Target, a KEOPS complex subunit from unclassified Candidatus Bathyarchaeota: MEMEAEILLKYANRREAEAVARAVSPDNVKVPCGLSVETKASGSKVFTTISYSGERVGTFISTIDDLLSCISVAERTFSAIKRSI

Starting nanobody (VHH): QVQLVESGGGLVQAGGSLRLSCAASGFTFDTSIMAWFRRAPGKEREFVAAIRIEKDTKYYTDSVKGRFTISRDHAKNTVSLQMNSLRPEDTAVYYCARTTDSRYILRPHGYDYWGQGTRVTVSA

A model of the two together, with the target as the first chain:
């Protein structure tokens, strides 16, 4: 089974986009076997592509759900730092 | 009353393009996962593409990657499938479907509402 997912995120500024992109970078996320994750920040946007080649559909879906959760955490963390400035 | 109404199917030559639309009503659109499935003659329904409406997260089967684009229009409660570089193996009845359960995005049985389908025929 071969699948692809694309997540497009738009932020108010470059600083937030870069913080989120760093939080969900492949270097900071454990990627299951058969999965490939690529994240790019461009201006105030973050684009993540997930590719899967394997037999475990649940692995693909749960990894995307985990990435979306990590994004949410990064967004809340950025908002907390902004308020403390 | 829930309704999913597909449109845009037809006959097209290989290499051509079609745009399918699915107009949705009777449920909360923004929290839905909307998908396109297809059934070719003599085959089971297969997953084509899905979108999480709220998060703009898109899923594709590999055979349509780079050729098909799923999109949504919040104002019209509409999901579209832009199909480019069509091939004879894309010939099928295309169905719009809805779920709220991300665990079952790729499985037809995970969808609680279905359209009646629109036929796409790609000639060589």
């Amino acid at each position: 089974m071969e699948m692809e997912a694309e997540i497009l995120l738009k932020y108010a500024n470059r600083r937030e986009a870069e913080a989120v992109a760093r939080a969900v970078s492949p270097d900071n996320v454990k990627v299951p076997c058969g999965l490939s994750v690529e994240t790019k920040a461009s201006g105030s946007k973050v684009f993540t592509t997930i590719s899967y080649s394997g037999e475990r559909v649940g692995t693909f879906i749960s990894t995307i759900d985990d990435l979306l959760s990590c994004i949410s955490v990064a967004e809340r963390t950025f908002s907390a730092i902004k308020r403390s400035i | 009353q829930v309704q999913l109404v597909e449109s845009g199917g037809g006959l097209v030559q290989a290499g051509g393009s079609l745009r399918l639309s699915c107009a949705a009503s009777g449920f909360t659109f923004d929290t839905s996962i909307m998908a396109w499935f297809r059934r070719a003659p003599g085959k089971e329904r297969e997953f084509v593409a899905a979108i999480r409406i709220e998060k703009d997260t898109k899923y594709y089967t590999d055979s349509v990657k780079g050729r098909f684009t799923i999109s949504r229009d919040h104002a019209k409660n509409t999901v579209s499938l832009q199909m480019n570089s069509l091939r004879p193996e894309d010939t099928a009845v295309y169905y719009c479907a809805r779920t709220t359960d991300s665990r079952y995005i790729l499985r037809p049985h995970g969808y609680d509402y279905w359209g009646q389908g629109t036929r796409v025929t790609v000639s060589a």

The site combined a target strand, Met1 to Leu9, with a helical surface including Val57, Phe60, Ile61, Ile64, Asp65 and Leu68. The binder's CDR2 and adjoining framework paired with the strand through backbone hydrogen bonds, while CDR2 and CDR3 side chains reached the helical surface. Numbering is sequential along each chain, not an antibody scheme.

All structures and binding effects here were computed, not measured. Each variant was made from the best design so far, called the template.

## Variant 1: position 34

The CDR1 replacement p.Met34Ile gave a predicted gain and was carried forward. Neither side chain touched the target steadily, so the contacts did not explain the gain.

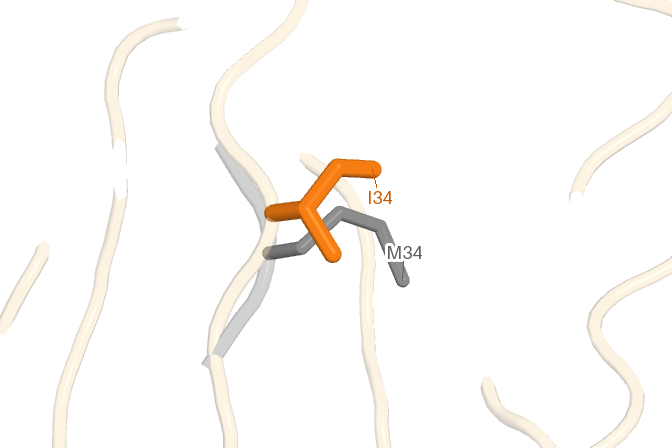
The p.Met34Ile replacement, with the old side chain gray and the new orange; target residues, blue in close-ups, are too distant to appear. In every panel, a dashed line is a polar contact in that particular model; the text follows the consensus of the predictions, so the two can differ.

## Variant 2: positions 55 and 56

With p.Lys55Trp/p.Asp56Asn, computed binding went up, and this became the template. In CDR2, Trp55 gave up a salt bridge to target Glu75 but packed against target Leu9 and Ser72 as well as Leu68. Asn56 kept the backbone pairing with target Leu8 and added a hydrogen bond to that backbone. Either replacement could have carried the gain.

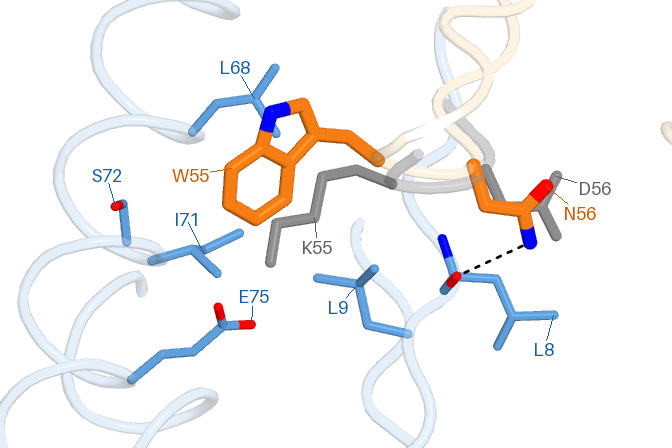
The p.Lys55Trp/p.Asp56Asn pair with target Leu8, Leu9, Leu68, Ser72 and Glu75.

## Variant 3: positions 102 and 105

The CDR3 pair p.Ser102Val/p.Ile105His brought a large predicted loss and was dropped. No reliable binding pose emerged. Valine lacked the hydroxyl with which Ser102 could bond to target Asp65, and histidine put a polar ring where Ile105 had met target Ile61. Both may have contributed.

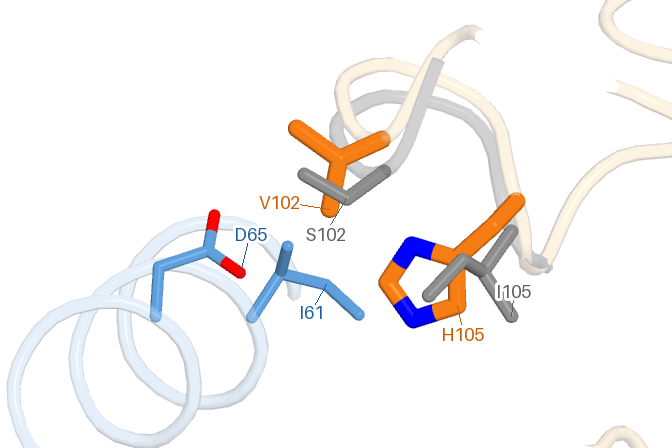
The p.Ser102Val/p.Ile105His pair overlaid on the template's pose, with target Ile61 and Asp65.

## Variant 4: position 102

On its own, p.Ser102Thr was predicted to impair binding, so serine stayed. The hydrogen bond to target Asp65 survived, leaving the loss unexplained by contacts. Threonine's extra methyl group may have fitted poorly.

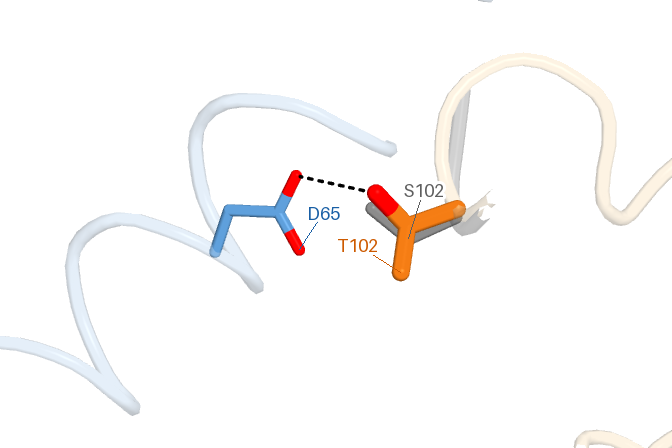
The p.Ser102Thr replacement beside target Asp65.

## Variant 5: positions 52 and 59

Combining p.Arg52Glu/p.Tyr59Phe sent computed binding sharply down, and the template stood. The complex could not be modelled with confidence. Arg52 had formed a salt bridge with target Asp65, so glutamate probably turned attraction into repulsion. Phenylalanine retained the ring that had rested against target Phe60 and Ile64, but the effect of removing the hydroxyl was not isolated.

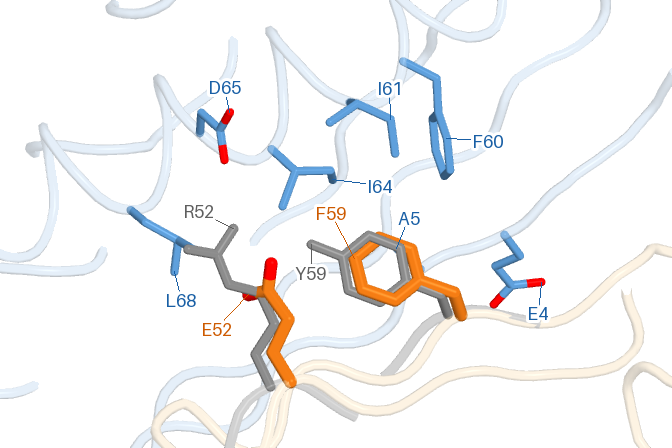
The p.Arg52Glu/p.Tyr59Phe pair with target Phe60, Ile64, Asp65 and Leu68.

## Variant 6: positions 102 and 107

For p.Ser102Trp/p.Arg107Leu, the predicted loss was large, and neither replacement was kept. The binder's placement was uncertain. Arg107 had made no steady target contact, so the likelier cause was a bulky indole replacing the small hydrogen-bond partner of target Asp65.

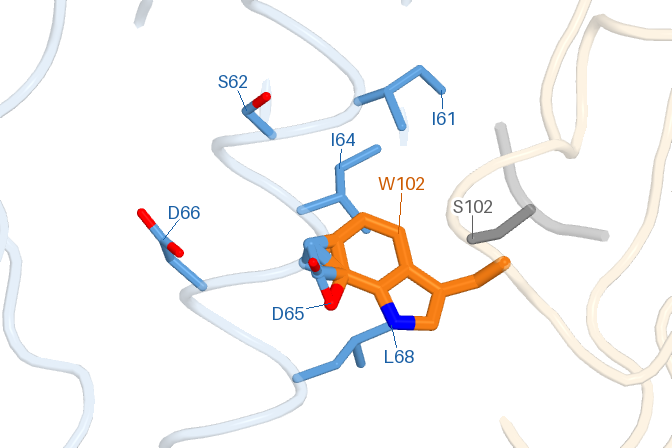
The p.Ser102Trp replacement among target Ile61, Ile64, Asp65 and Leu68.

## Variant 7: positions 56 and 106

The pair p.Asn56Phe/p.Leu106Phe was predicted to impair binding severely and was set aside. With no dependable pose, the cause remained open. Phe56 could not supply asparagine's side-chain hydrogen bond to target Leu8, and Phe106 may have crowded target Met3 and Val57, where leucine had fitted.

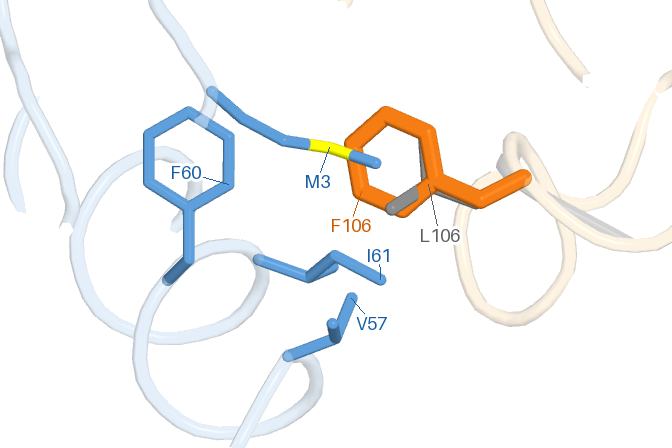
The p.Leu106Phe replacement with target Met3, Val57, Phe60 and Ile61.

## Variant 8: positions 106 and 107

After p.Leu106Trp/p.Arg107Tyr, computed binding fell steeply, leaving the template unchanged. No convincing complex formed in the prediction. Tryptophan may have been too large for the hydrophobic patch at target Met3 and Val57, although Tyr107 could also have mattered.

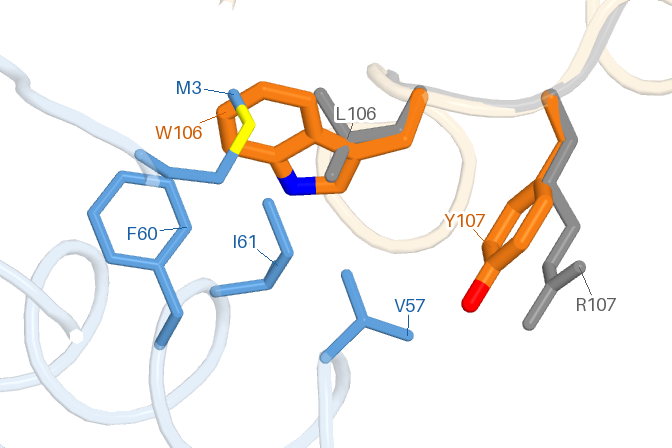
The p.Leu106Trp/p.Arg107Tyr pair overlaid on the template's pose, with target Met3, Val57, Phe60 and Ile61.

## Variant 9: positions 57 and 102

The combination p.Thr57Val/p.Ser102Thr gave a predicted loss and was not adopted. Val57 kept contact with target Ile7 and reached target Leu68, which binder Arg52 no longer packed against. Thr102 only grazed target Ile61 and Asp65. Since Thr102 alone had already lowered computed binding, valine's own effect was unclear.

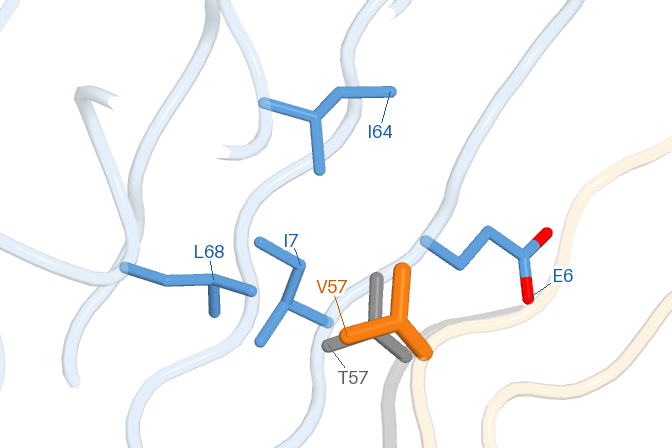
The p.Thr57Val replacement with target Glu6, Ile7, Ile64 and Leu68.

## Variant 10: positions 55 and 107

With p.Trp55Ile/p.Arg107Tyr, computed binding went far down, and the template was retained. Ile55 held target Leu68 but lost Leu9 and Ser72. Nearby, binder Asn56 lost its extra hydrogen bond, and binder Arg52 and Thr57 lost packing. This suggested a loosening of CDR2 that Tyr107's new contact with target Val57 did not offset.

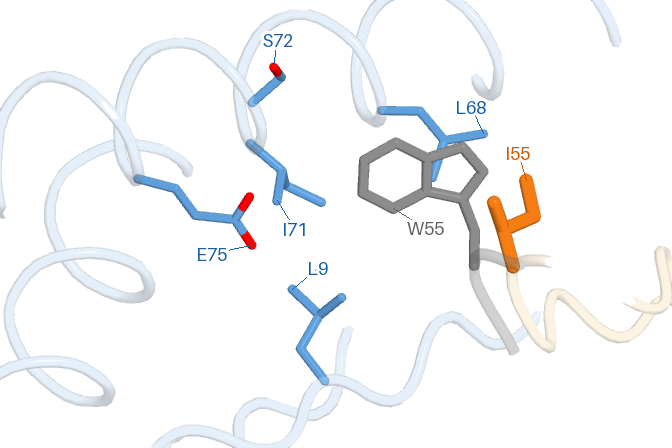
The p.Trp55Ile replacement with target Leu9, Leu68, Ser72 and Glu75.

## Variant 11: positions 55 and 58

The pair p.Trp55Lys/p.Lys58Leu was predicted to improve binding and became the template. Lys55 restored the salt bridge to target Glu75 while lying against target Leu9 and Leu68. Leu58 preserved the backbone bond to target Glu6, and both it and binder Asn56 now packed against target Leu8. Covering that hydrophobic side chain plausibly helped, though the two replacements were not tested separately.

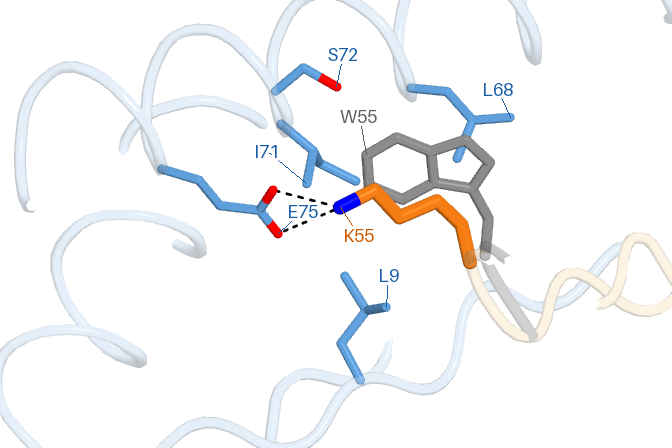
The p.Trp55Lys replacement with target Leu9, Leu68, Ser72 and Glu75.

## Variant 12: positions 102 and 106

Introducing p.Ser102Met/p.Leu106Thr produced a large predicted loss, and both were discarded. The binder had no well-defined pose. Methionine removed the hydroxyl facing target Asp65, while the shorter, more polar threonine probably covered target Met3, Val57 and Ile61 less well than leucine.

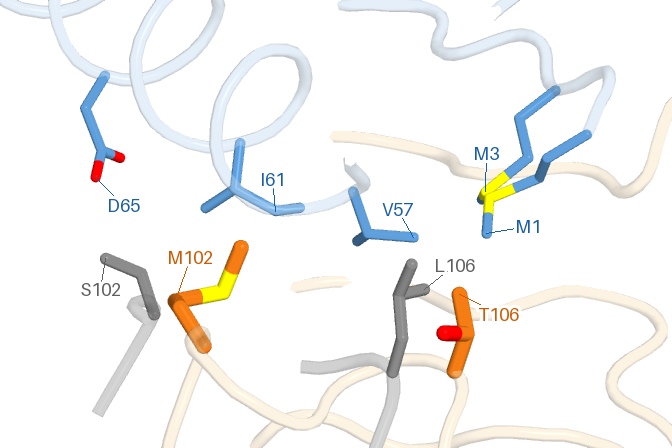
The p.Ser102Met/p.Leu106Thr pair with target Met3, Val57, Ile61 and Asp65.

## Variant 13: positions 58 and 106

Under p.Leu58Lys/p.Leu106Asp, computed binding dropped sharply, so both leucines stayed. The pose was unreliable. Lys58 had been compatible with earlier templates, which pointed toward Asp106: burying a carboxylate against target Met3, Val57 and Ile61 would be costly. Losing Leu58's contact with target Leu8 may have added to the effect.

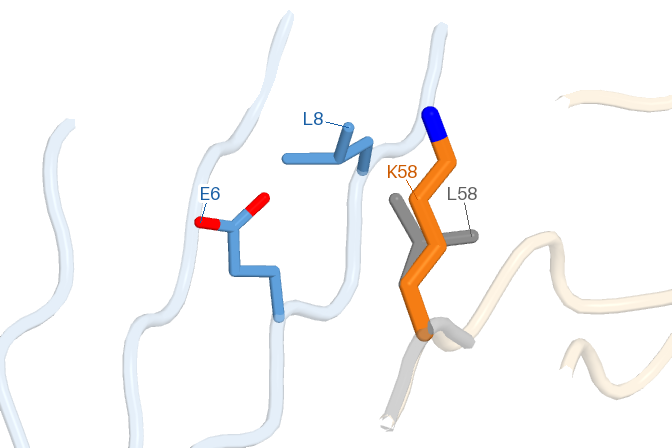
The p.Leu58Lys replacement overlaid on the template's pose, with target Glu6 and Leu8.

## Variant 14: positions 58 and 102

The pair p.Leu58Arg/p.Ser102Thr was predicted to impair binding and was not kept. Arg58 gained a salt bridge with target Glu6, but neither it nor binder Asn56 packed against target Leu8. Thr102 still bonded to target Asp65, yet had been unfavorable alone, so the loss could not be assigned to arginine.

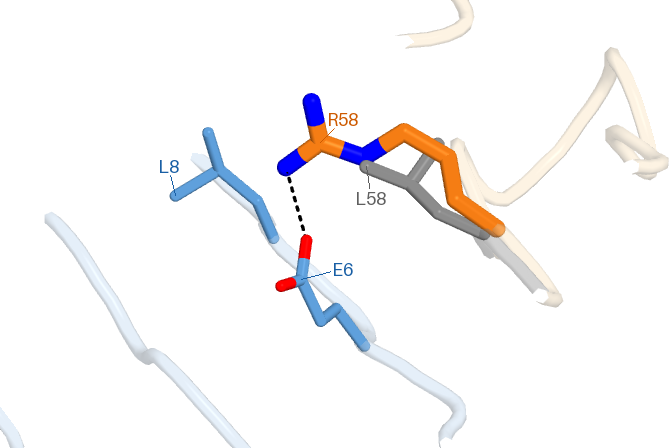
The p.Leu58Arg replacement with target Glu6 and Leu8.

## Variant 15: position 103

The single replacement p.Arg103Tyr caused a large predicted loss and was dropped. No trustworthy pose remained. Arg103 had only brushed target Ile61, so direct contacts explained little; it may instead have supported the shape of CDR3.

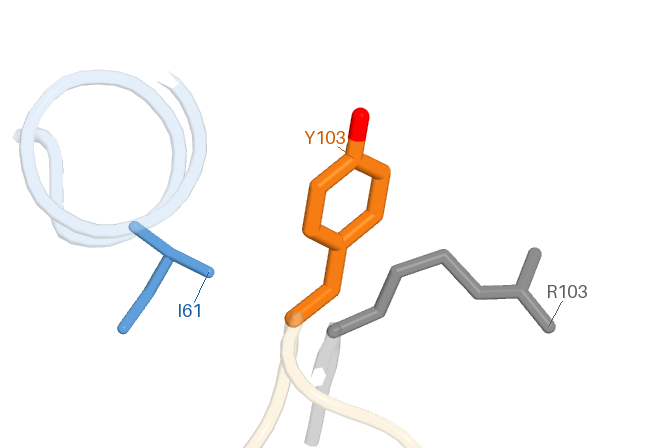
The p.Arg103Tyr replacement beside target Ile61.

## Variant 16: positions 103 and 106

With p.Arg103Tyr/p.Leu106Met, computed binding fell far below the template, which stayed in place. The binder could not be positioned confidently. Tyr103 alone had been enough for such a loss, so this said little about methionine against target Met3, Val57 and Ile61, except that it offered no rescue.

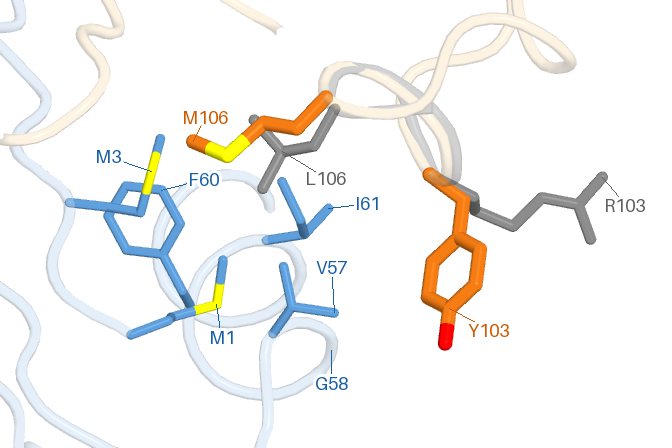
The p.Arg103Tyr/p.Leu106Met pair overlaid on the template's pose, with target Met3, Val57, Phe60 and Ile61.

## Variant 17: position 106

By itself, p.Leu106Gly was predicted to impair binding greatly, and leucine was retained. Glycine made no steady contact where leucine had spanned target Met3, Val57 and Ile61. The missing hydrophobic packing was the likely cause, perhaps along with a more flexible loop.

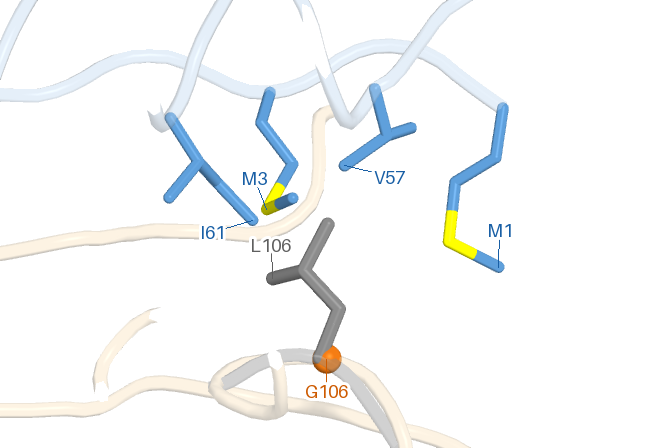
The p.Leu106Gly replacement with target Met1, Met3, Val57 and Ile61.

## The resulting design

Variant 11 ranked best overall, with a confidently modelled interface and a large predicted gain over the start. Its net changes were p.Met34Ile/p.Asp56Asn/p.Lys58Leu.

Final sequence: QVQLVESGGGLVQAGGSLRLSCAASGFTFDTSIIAWFRRAPGKEREFVAAIRIEKNTLYYTDSVKGRFTISRDHAKNTVSLQMNSLRPEDTAVYYCARTTDSRYILRPHGYDYWGQGTRVTVSA

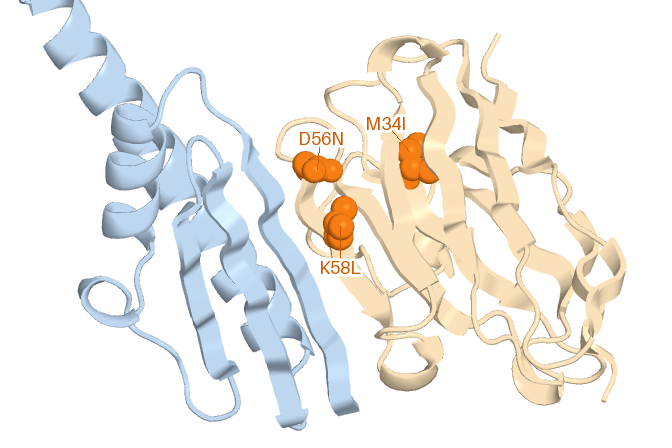
The final complex, with the target pale blue, the binder pale orange and side chains differing from the start as orange spheres.

The predictions favored a binder that paired its backbone at positions 56, 58, 60 and 62 with target Leu8, Glu6, Glu4 and Glu2, with Asn56 and Leu58 also covering target Leu8. On the helical surface, the best design set Arg52 and Lys55 against the negative charges of target Asp65 and Glu75, and an aromatic Tyr59 against target Phe60 and Ile64. Away from the interface, isoleucine was preferred to methionine at binder position 34.

In CDR3, the predictions favored a small hydroxyl side chain, Ser102, at target Asp65, arginine over tyrosine at 103, and a medium-sized aliphatic Leu106 on target Met3, Val57 and Ile61. Single replacements argued against binder Thr102, Tyr103 and Gly106. Paired replacements suggested, less firmly, avoiding negative charge at 52, isoleucine at 55, hydrophobic or bulky groups at 102, and aromatic, polar or acidic side chains at 106.